# A minibinder against a Pseudomonas S24 family peptidase

## The starting design

The starting design was an 89-residue minibinder that met its target, an S24 family peptidase from Pseudomonas, mainly through a strand and a helix. Structures and effects on binding were all computed, so they are plausible estimates rather than measurements.

Target sequence: MLALNPFADAEDLQATSIDEILRLREPSVYLVRISGDSMQGAGIFDEDLVIVDRAKDARHGDIVIAAVNGEPVCKRLHMRHDQLALLPENSLYPKRYIMEGDEFMIWGVVIHSIRSHGVA

Starting binder: SKNYLFANSMIVYLPVGGKLIPVRIPSEPKSEEEAEALVSEKVEAFRKIDLAVAEKLIAIYEEYKKKGLSKKELKRNVVRLFSEWIQSQ

A model of the two together, with the target as the first chain:
């Protein structure tokens, strides 16, 4: 029975599974529940679930999960010339420049986000 | 169990053996009860994930109590351990 997957016939079901599309079977991938609204301009909202790859090298413009001085955050990475900063996608929040002396640790790169609408 | 002590915390879901194990990264604890819960939750989670990390978490809490560190320092040390662990995987 092909009851609940309209995008696959029986021969292709595993190739189009949501687990494979979201890379959930890869050992470097994990999930994070977002708190706050600093990334809403990128379409990531409070209580969204993001899929994160800890093995991907973070590059300029990537959205990352990181810790700054013991504070976990989700922000866009700015890494140009000698300047390193975490940028919100919400004009109500300031940029956070990473300075000498800061403890900055990237946990991984956000590759997908999942948003629930209307729960019972 | 439901934990009202840690509102607005980031939750990391780590895949272990085909299951997702939640690890709550709370805001700074505001009481000794919250400080103990912050550490004990992580210890219980990491006993299923990586026993060496669970042992280090216990040591972090013991040092916090012995040296009278601030709750901010406790959180920072716990988050640093998690950061180092996730980067090493």
């Amino acid at each position: 029975m092909l009851a609940l997957n309209p995008f696959a016939d029986a021969e292709d079901l595993q190739a189009t599974s949501i687990d494979e599309i979201l890379r959930l079977r890869e050992p470097s991938v994990y999930l994070v529940r977002i708190s706050g609204d600093s990334m809403q301009g990128a379409g990531i909202f409070d209580e969204d679930l993001v899929i994160v790859d800890r093995a991907k090298d973070a590059r300029h413009g990537d959205i990352v999960i990181a810790a700054v001085n013991g504070e976990p955050v989700c922000k866009r990475l700015h890494m140009r010339h000698d300047q390193l900063a975490l940028l919100p996608e919400n004009s109500l929040y300031p940029k956070r420049y990473i300075m000498e002396g800061d403890e900055f640790m990237i946990w991984g790169v956000v590759i997908h986000s999942i948003r629930s609408h209307g729960v019972a | 169990s439901k934990n009202y002590l840690f509102a607005n915390s980031m939750i990391v879901y780590l895949p272990v053996g085909g299951k997702l194990i939640p690890v709550r990264i709370p805001s700074e604890p505001k009481s000794e009860e919250e400080a103990e819960a912050l550490v004990s939750e992580k210890v219980e989670a990491f006993r299923k994930i990586d026993l060496a990390v669970a042992e280090k978490l216990i040591a972090i809490y013991e040092e916090y109590k012995k040296k009278g560190l601030s709750k901010k320092e406790l959180k920072r040390n716990v988050v640093r351990l998690f950061s180092e662990w996730i980067q090493s995987q």

The binder's first strand paired with the target's backbone at Leu31 and Arg33. Its third helix lay across the target's Met105 and Trp107, forming salt bridges to Glu71 and Glu103. Each candidate altered the binder and was compared with the working design, the best found up to then.

## The strand and helix

The first candidate changed isoleucine 11, whose backbone hydrogen-bonded to the target's Arg33, to threonine. The change seemed favorable to predicted binding and was kept. The bond persisted, so contacts did not explain the gain, though threonine may suit an exposed strand position by being both β-branched and polar.

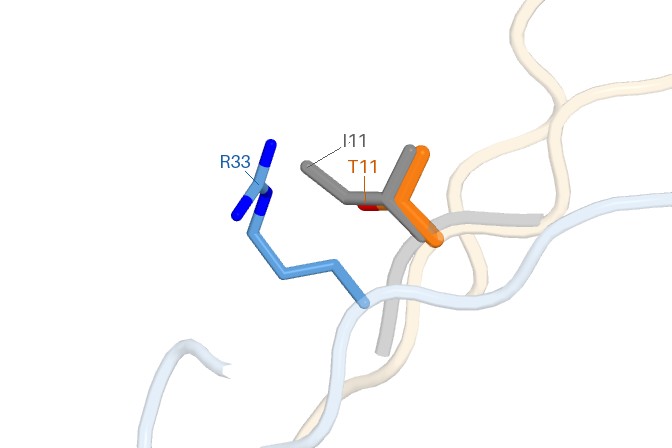
Isoleucine 11 to threonine beside the target's Arg33, with the old side chain gray, the new one orange and target residues blue. Throughout, dashed lines are the polar contacts of just the one model drawn; some don't hold up in repeat predictions, and the text doesn't count them.

Next came methionine 10 to phenylalanine with serine 83 to aspartate. Met10 had packed against the target's Val32, Ile65, Pro72 and Val73; Ser83 had touched Met105 and hydrogen-bonded to Trp107. According to the prediction, this candidate bound far worse. No reliable pose emerged; either a rigid ring or a charge might have fitted these nonpolar surroundings poorly.

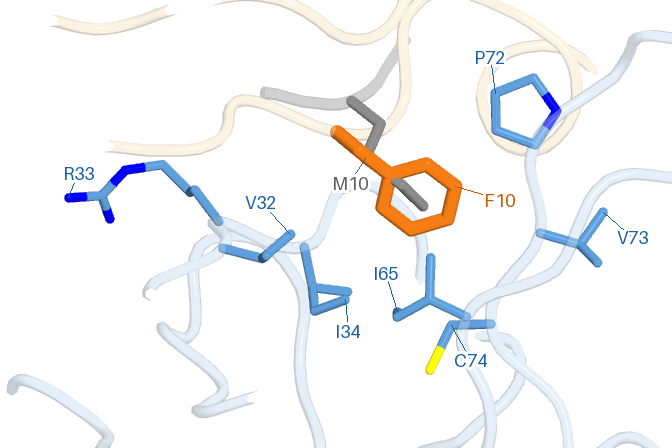
Methionine 10 to phenylalanine among the target's Val32, Ile65, Pro72 and Val73.

Tyrosine 13 to threonine was paired with arginine 80 to tyrosine, replacing residues that lay against the target's Leu31 and Leu49 and formed a salt bridge to Glu103, respectively. With these changes, predicted affinity fell sharply. The binder could not be placed confidently, and lost packing or lost charge could have been responsible.

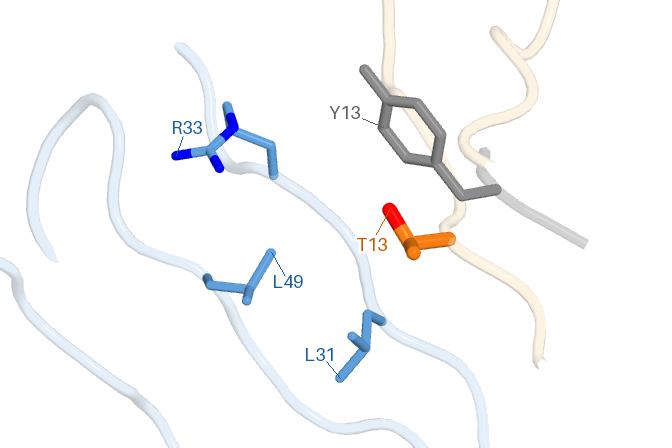
Tyrosine 13 to threonine near the target's Leu31 and Leu49.

## Along the first strand

Serine 9, which only grazed the target's Ser35, was changed to glycine. This pushed modelled binding steeply downward. The faint contact remained, and binder Ile25 gained one with the target's Trp107, so contacts offered no explanation. Glycine's flexibility may have loosened the strand.

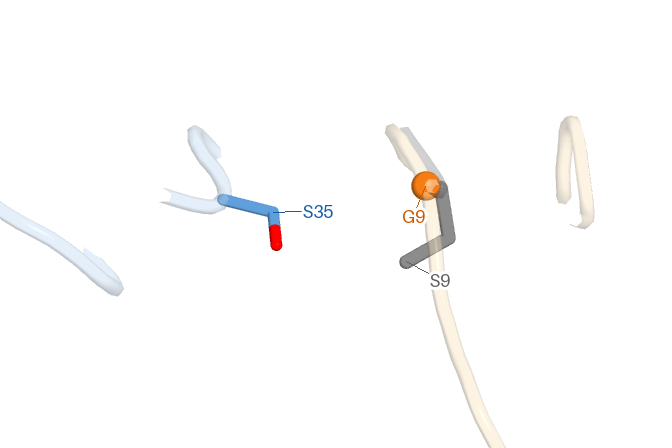
Serine 9 to glycine beside the target's Ser35.

Leucine 5 to asparagine, at a position without steady contact, accompanied methionine 10 to leucine in the nonpolar pocket. The prediction for this pair: binding stayed much as it was, and neither was kept. Asn5 brushed the target's Tyr93, while Leu10 retained Val32 and Pro72 but lost Ile65 and Val73. Opposing effects may have cancelled.

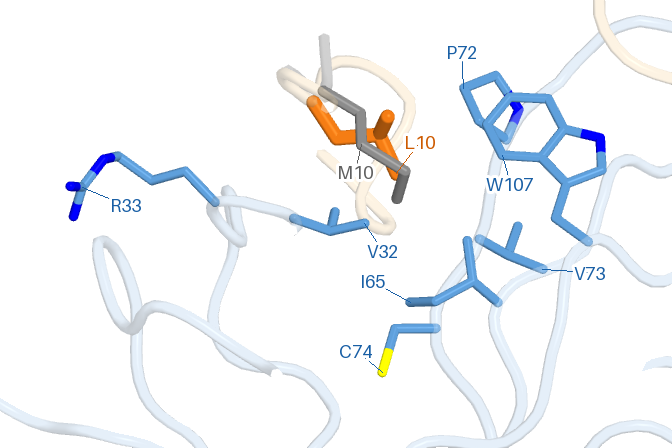
Methionine 10 to leucine near the target's Val32, Ile65, Pro72 and Val73.

Serine 9 to alanine and tyrosine 13 to isoleucine revisited the contacts with the target's Ser35, Leu31 and Leu49. Together they seemed strongly unfavorable to predicted binding. Ile13 held Leu31 but not Leu49, and binder Val12 and Gln87 lost packing on Val32 and Met105. Either change could have disturbed the strand's seating.

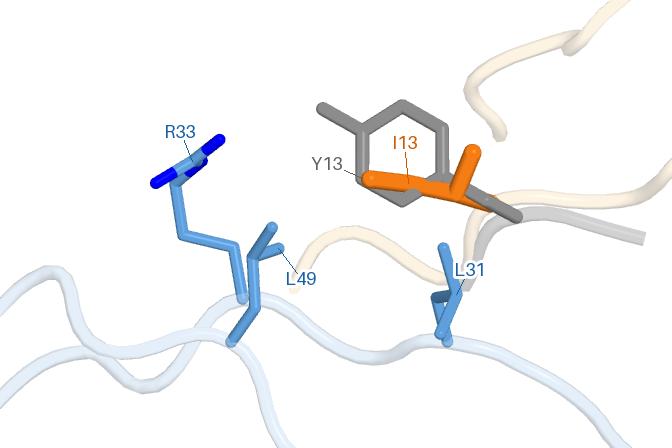
Tyrosine 13 to isoleucine near the target's Leu31 and Leu49.

## Around the target's Trp107

Isoleucine 86, which rested on the target's Tyr30 and Trp107, was changed to alanine. The candidate was predicted to bind far worse and had no dependable pose. A methyl group probably could not fill the space between those rings.

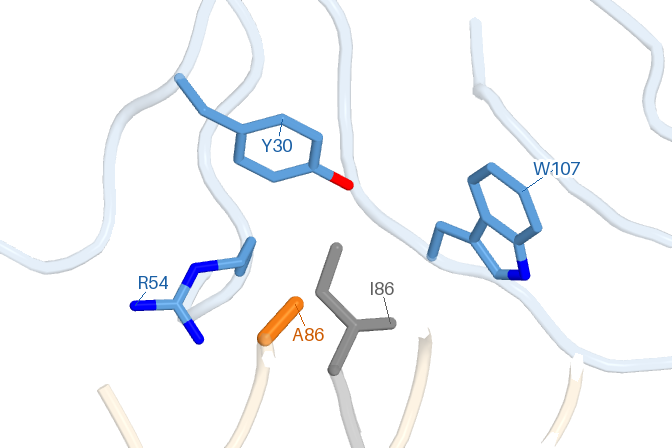
Isoleucine 86 to alanine near the target's Tyr30 and Trp107.

Phenylalanine 82, also against the target's Trp107, was changed to tryptophan. Computed affinity dropped greatly, and the binder's placement was uncertain. The larger ring may have crowded a close-fitting site.

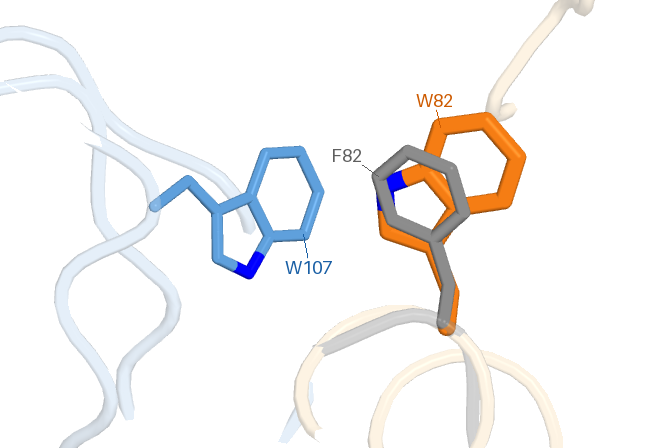
Phenylalanine 82 to tryptophan beside the target's Trp107.

Isoleucine 25 to methionine came with tryptophan 85 to tyrosine. Ile25 had touched the target's Pro72, whereas Trp85 had no steady partner. The pair moved predicted binding upward and entered the working design. Met25 and binder Val79 now both reached Pro72 and Trp107. Methionine's length plausibly tightened this cluster, although Tyr85, still without steady contact, may have helped indirectly.

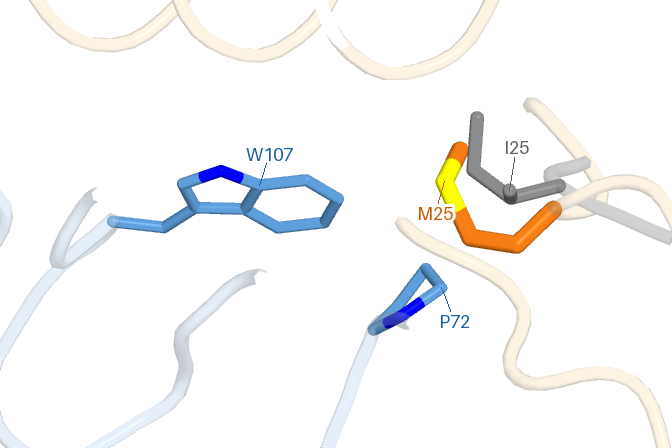
Isoleucine 25 to methionine near the target's Pro72 and Trp107.

## The Val32 pocket

Methionine 10 to leucine, in the target's Val32 pocket, was combined with serine 27 to alanine, in a loop without steady contact. The computed result: much weaker binding. Leu10 exchanged the target's Ile65 for Ile34, while binder Pro15 and Gln87 lost packing on Tyr30 and Met105, suggesting a shifted fit.

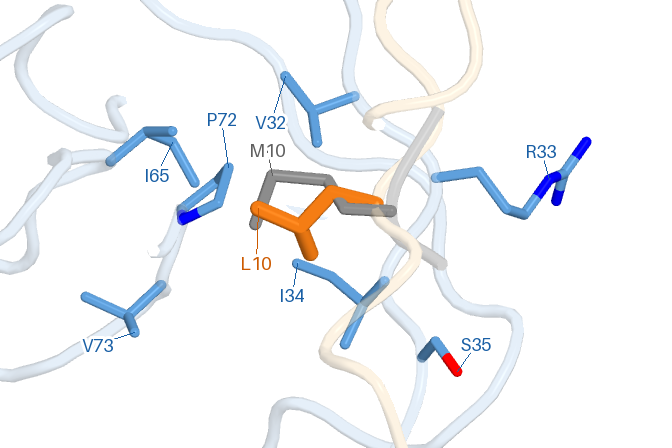
Methionine 10 to leucine near the target's Val32, Ile34 and Ile65.

Methionine 10 to leucine was then tried alone in that pocket. It appeared highly unfavorable to predicted binding. Ile34 again replaced Ile65 as a partner, suggesting that branched leucine fitted less well than slender methionine. The earlier neutral result might have reflected compensation by Asn5.

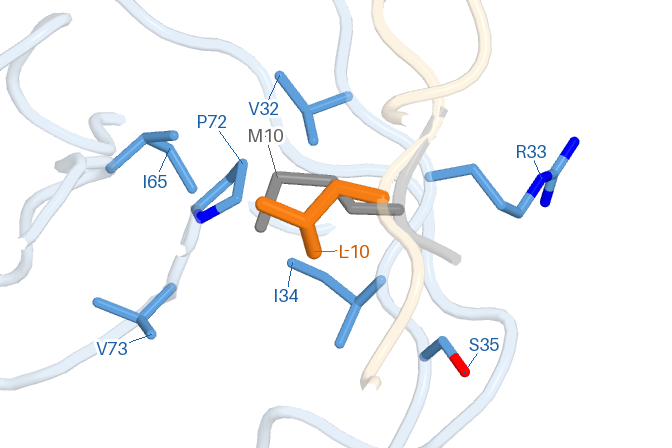
Methionine 10 to leucine among the target's Val32, Ile34, Ile65 and Val73.

## The helix face and nearby loops

Serine 83 to arginine and glutamine 89 to isoleucine altered residues touching the target's Met105 and Trp107, and its Arg54, respectively. According to the prediction, binding was far poorer. Arg83 traded the Trp107 hydrogen bond for one to Ile106's backbone, and Ile89 kept only a backbone bond to Arg54. Despite new contacts elsewhere, binder Val12, Leu14 and Pro15 lost packing, perhaps because the bulkier arginine displaced the binder.

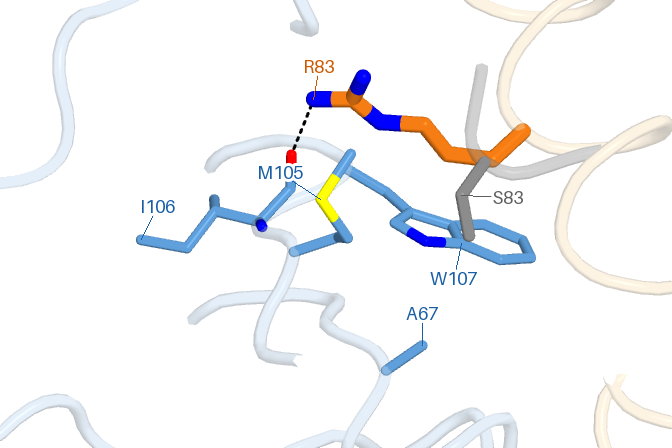
Serine 83 to arginine near the target's Met105, Ile106 and Trp107.

Methionine 25, lying on the target's Pro72 and Trp107, was changed to leucine. Predicted affinity fell steeply, leaving no trustworthy pose. Like isoleucine, leucine is shorter and branched, and may have bridged those residues less well.

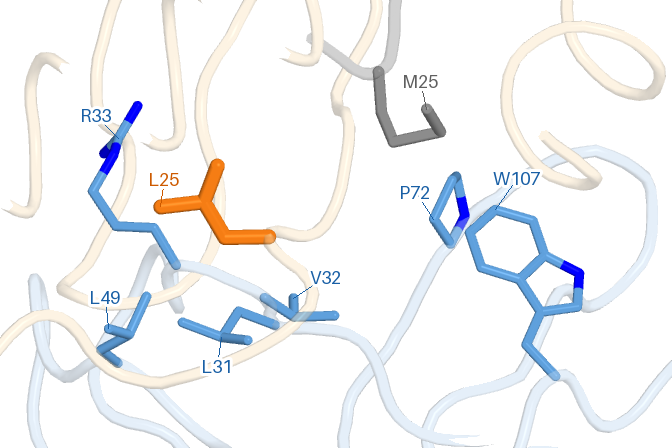
Methionine 25 to leucine, laid onto the earlier design's pose, near the target's Pro72 and Trp107.

Asparagine 8 to serine, at a backbone contact with the target's Ser35, accompanied serine 83 to leucine beside Trp107. These drove modelled binding far downward. Ser8 paired with Pro72's backbone and other backbone bonds appeared, but Leu83 could not hydrogen-bond to Trp107, and binder Arg76 lost its bond to Asn69. Position 83 possibly needed to be small and polar, though it was never changed alone.

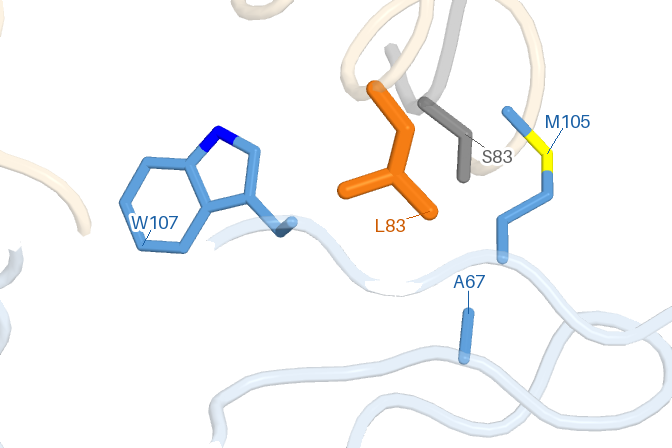
Serine 83 to leucine near the target's Met105 and Trp107.

## The amino-terminal segment and the helix

Leucine 5 to asparagine was paired with tyrosine 13 to leucine. Leu5 had no steady partner, while Tyr13 covered the target's Leu31 and Leu49. The prediction for the pair: stronger binding, and both were retained. Leu13 kept Leu31 but lost Leu49, so that contact was apparently dispensable. Asn5 barely reached Tyr93, yet binder Tyr4 gained Leu92 and Tyr93, and Phe6 gained Val68. The loop may have settled onto the target, though neither change could be credited alone.

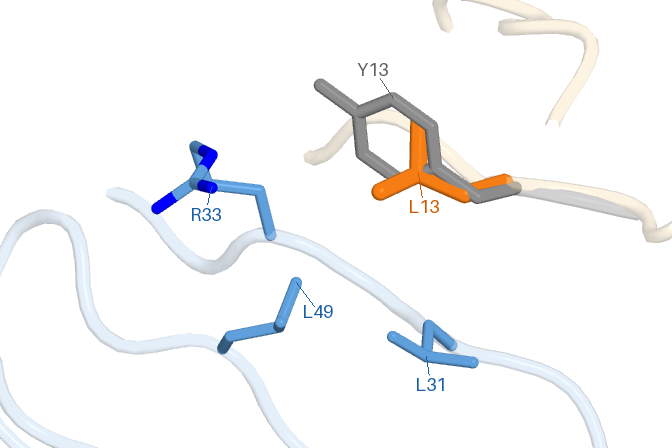
Tyrosine 13 to leucine near the target's Leu31 and Leu49.

Valine 79 to threonine and phenylalanine 82 to glutamate replaced residues packed on the target's Trp107, with Val79 also touching Gly70. They seemed very unfavorable to predicted binding. No credible pose was found, perhaps because burying polar groups against the indole was costly.

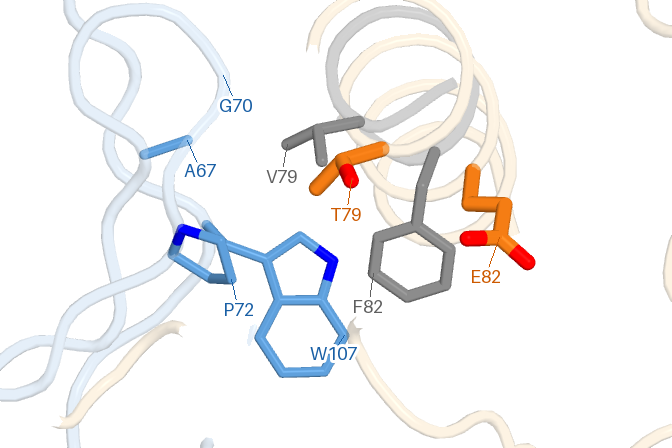
Valine 79 to threonine and phenylalanine 82 to glutamate near the target's Gly70 and Trp107.

Asparagine 8 to proline came with methionine 10 to leucine in the pocket. Asn8 by then hydrogen-bonded to the target's Ser38, Pro72, Cys74 and Lys75. This candidate was predicted to bind worse. Leu10 kept the pocket contacts and added Ile34, but Pro8 merely packed on Ser35, and binder Tyr4 and Phe6 lost their recent gains. Proline, unable to donate hydrogen bonds, probably released the loop.

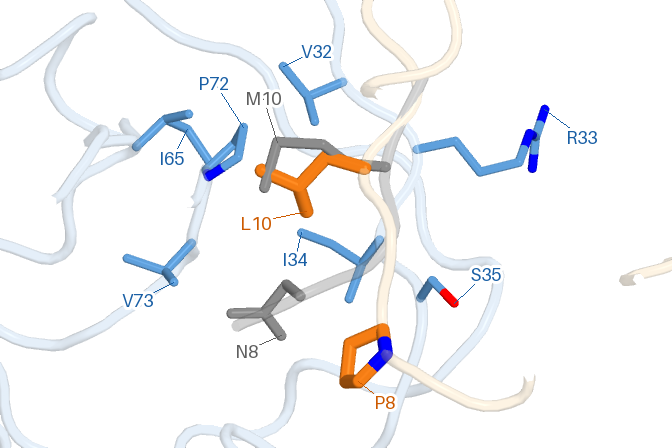
Methionine 10 to leucine and asparagine 8 to proline near the target's Val32, Ser35 and Pro72.

## The assembled interface

The best design carried Asn5, Thr11, Leu13, Met25 and Tyr85. It was predicted to bind far better than the starting design, with a confidently modelled interface.

Final binder: SKNYNFANSMTVLLPVGGKLIPVRMPSEPKSEEEAEALVSEKVEAFRKIDLAVAEKLIAIYEEYKKKGLSKKELKRNVVRLFSEYIQSQ

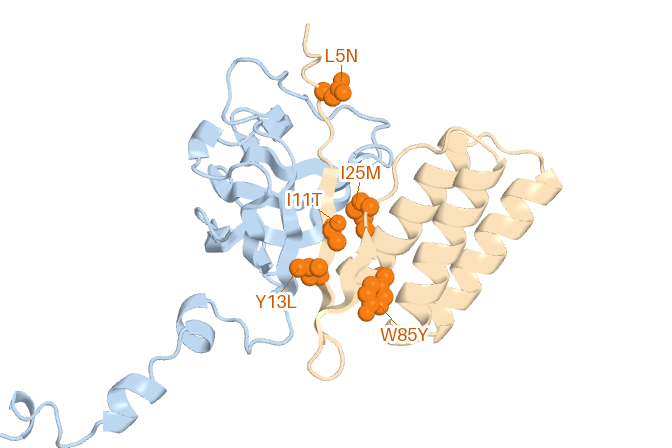
The final complex, with the target pale blue, the binder pale orange and side chains differing from the start as orange spheres.

The predictions favored a binder strand paired with the target's Leu31, Arg33 and Ser35, carrying serine at 9, methionine at 10, threonine at 11 and leucine at 13. Ahead of it, Asn8 supplied hydrogen bonds, and aromatic Tyr4 and Phe6 covered the target's Tyr93 and Val68.

They also favored surrounding the target's Trp107 with nonpolar Met25, Val79, Phe82 and Ile86 and a small, hydrogen-bonding Ser83, while binder Lys75, Arg76 and Arg80 met the target's Glu71 and Glu103. They disfavored glycine at 9, leucine at 10 or 25, tryptophan at 82 and alanine at 86. On the weaker evidence of paired changes, they also argued against proline at 8, β-branching at 13, polar groups at 79 and 82, and bulk or charge at 83.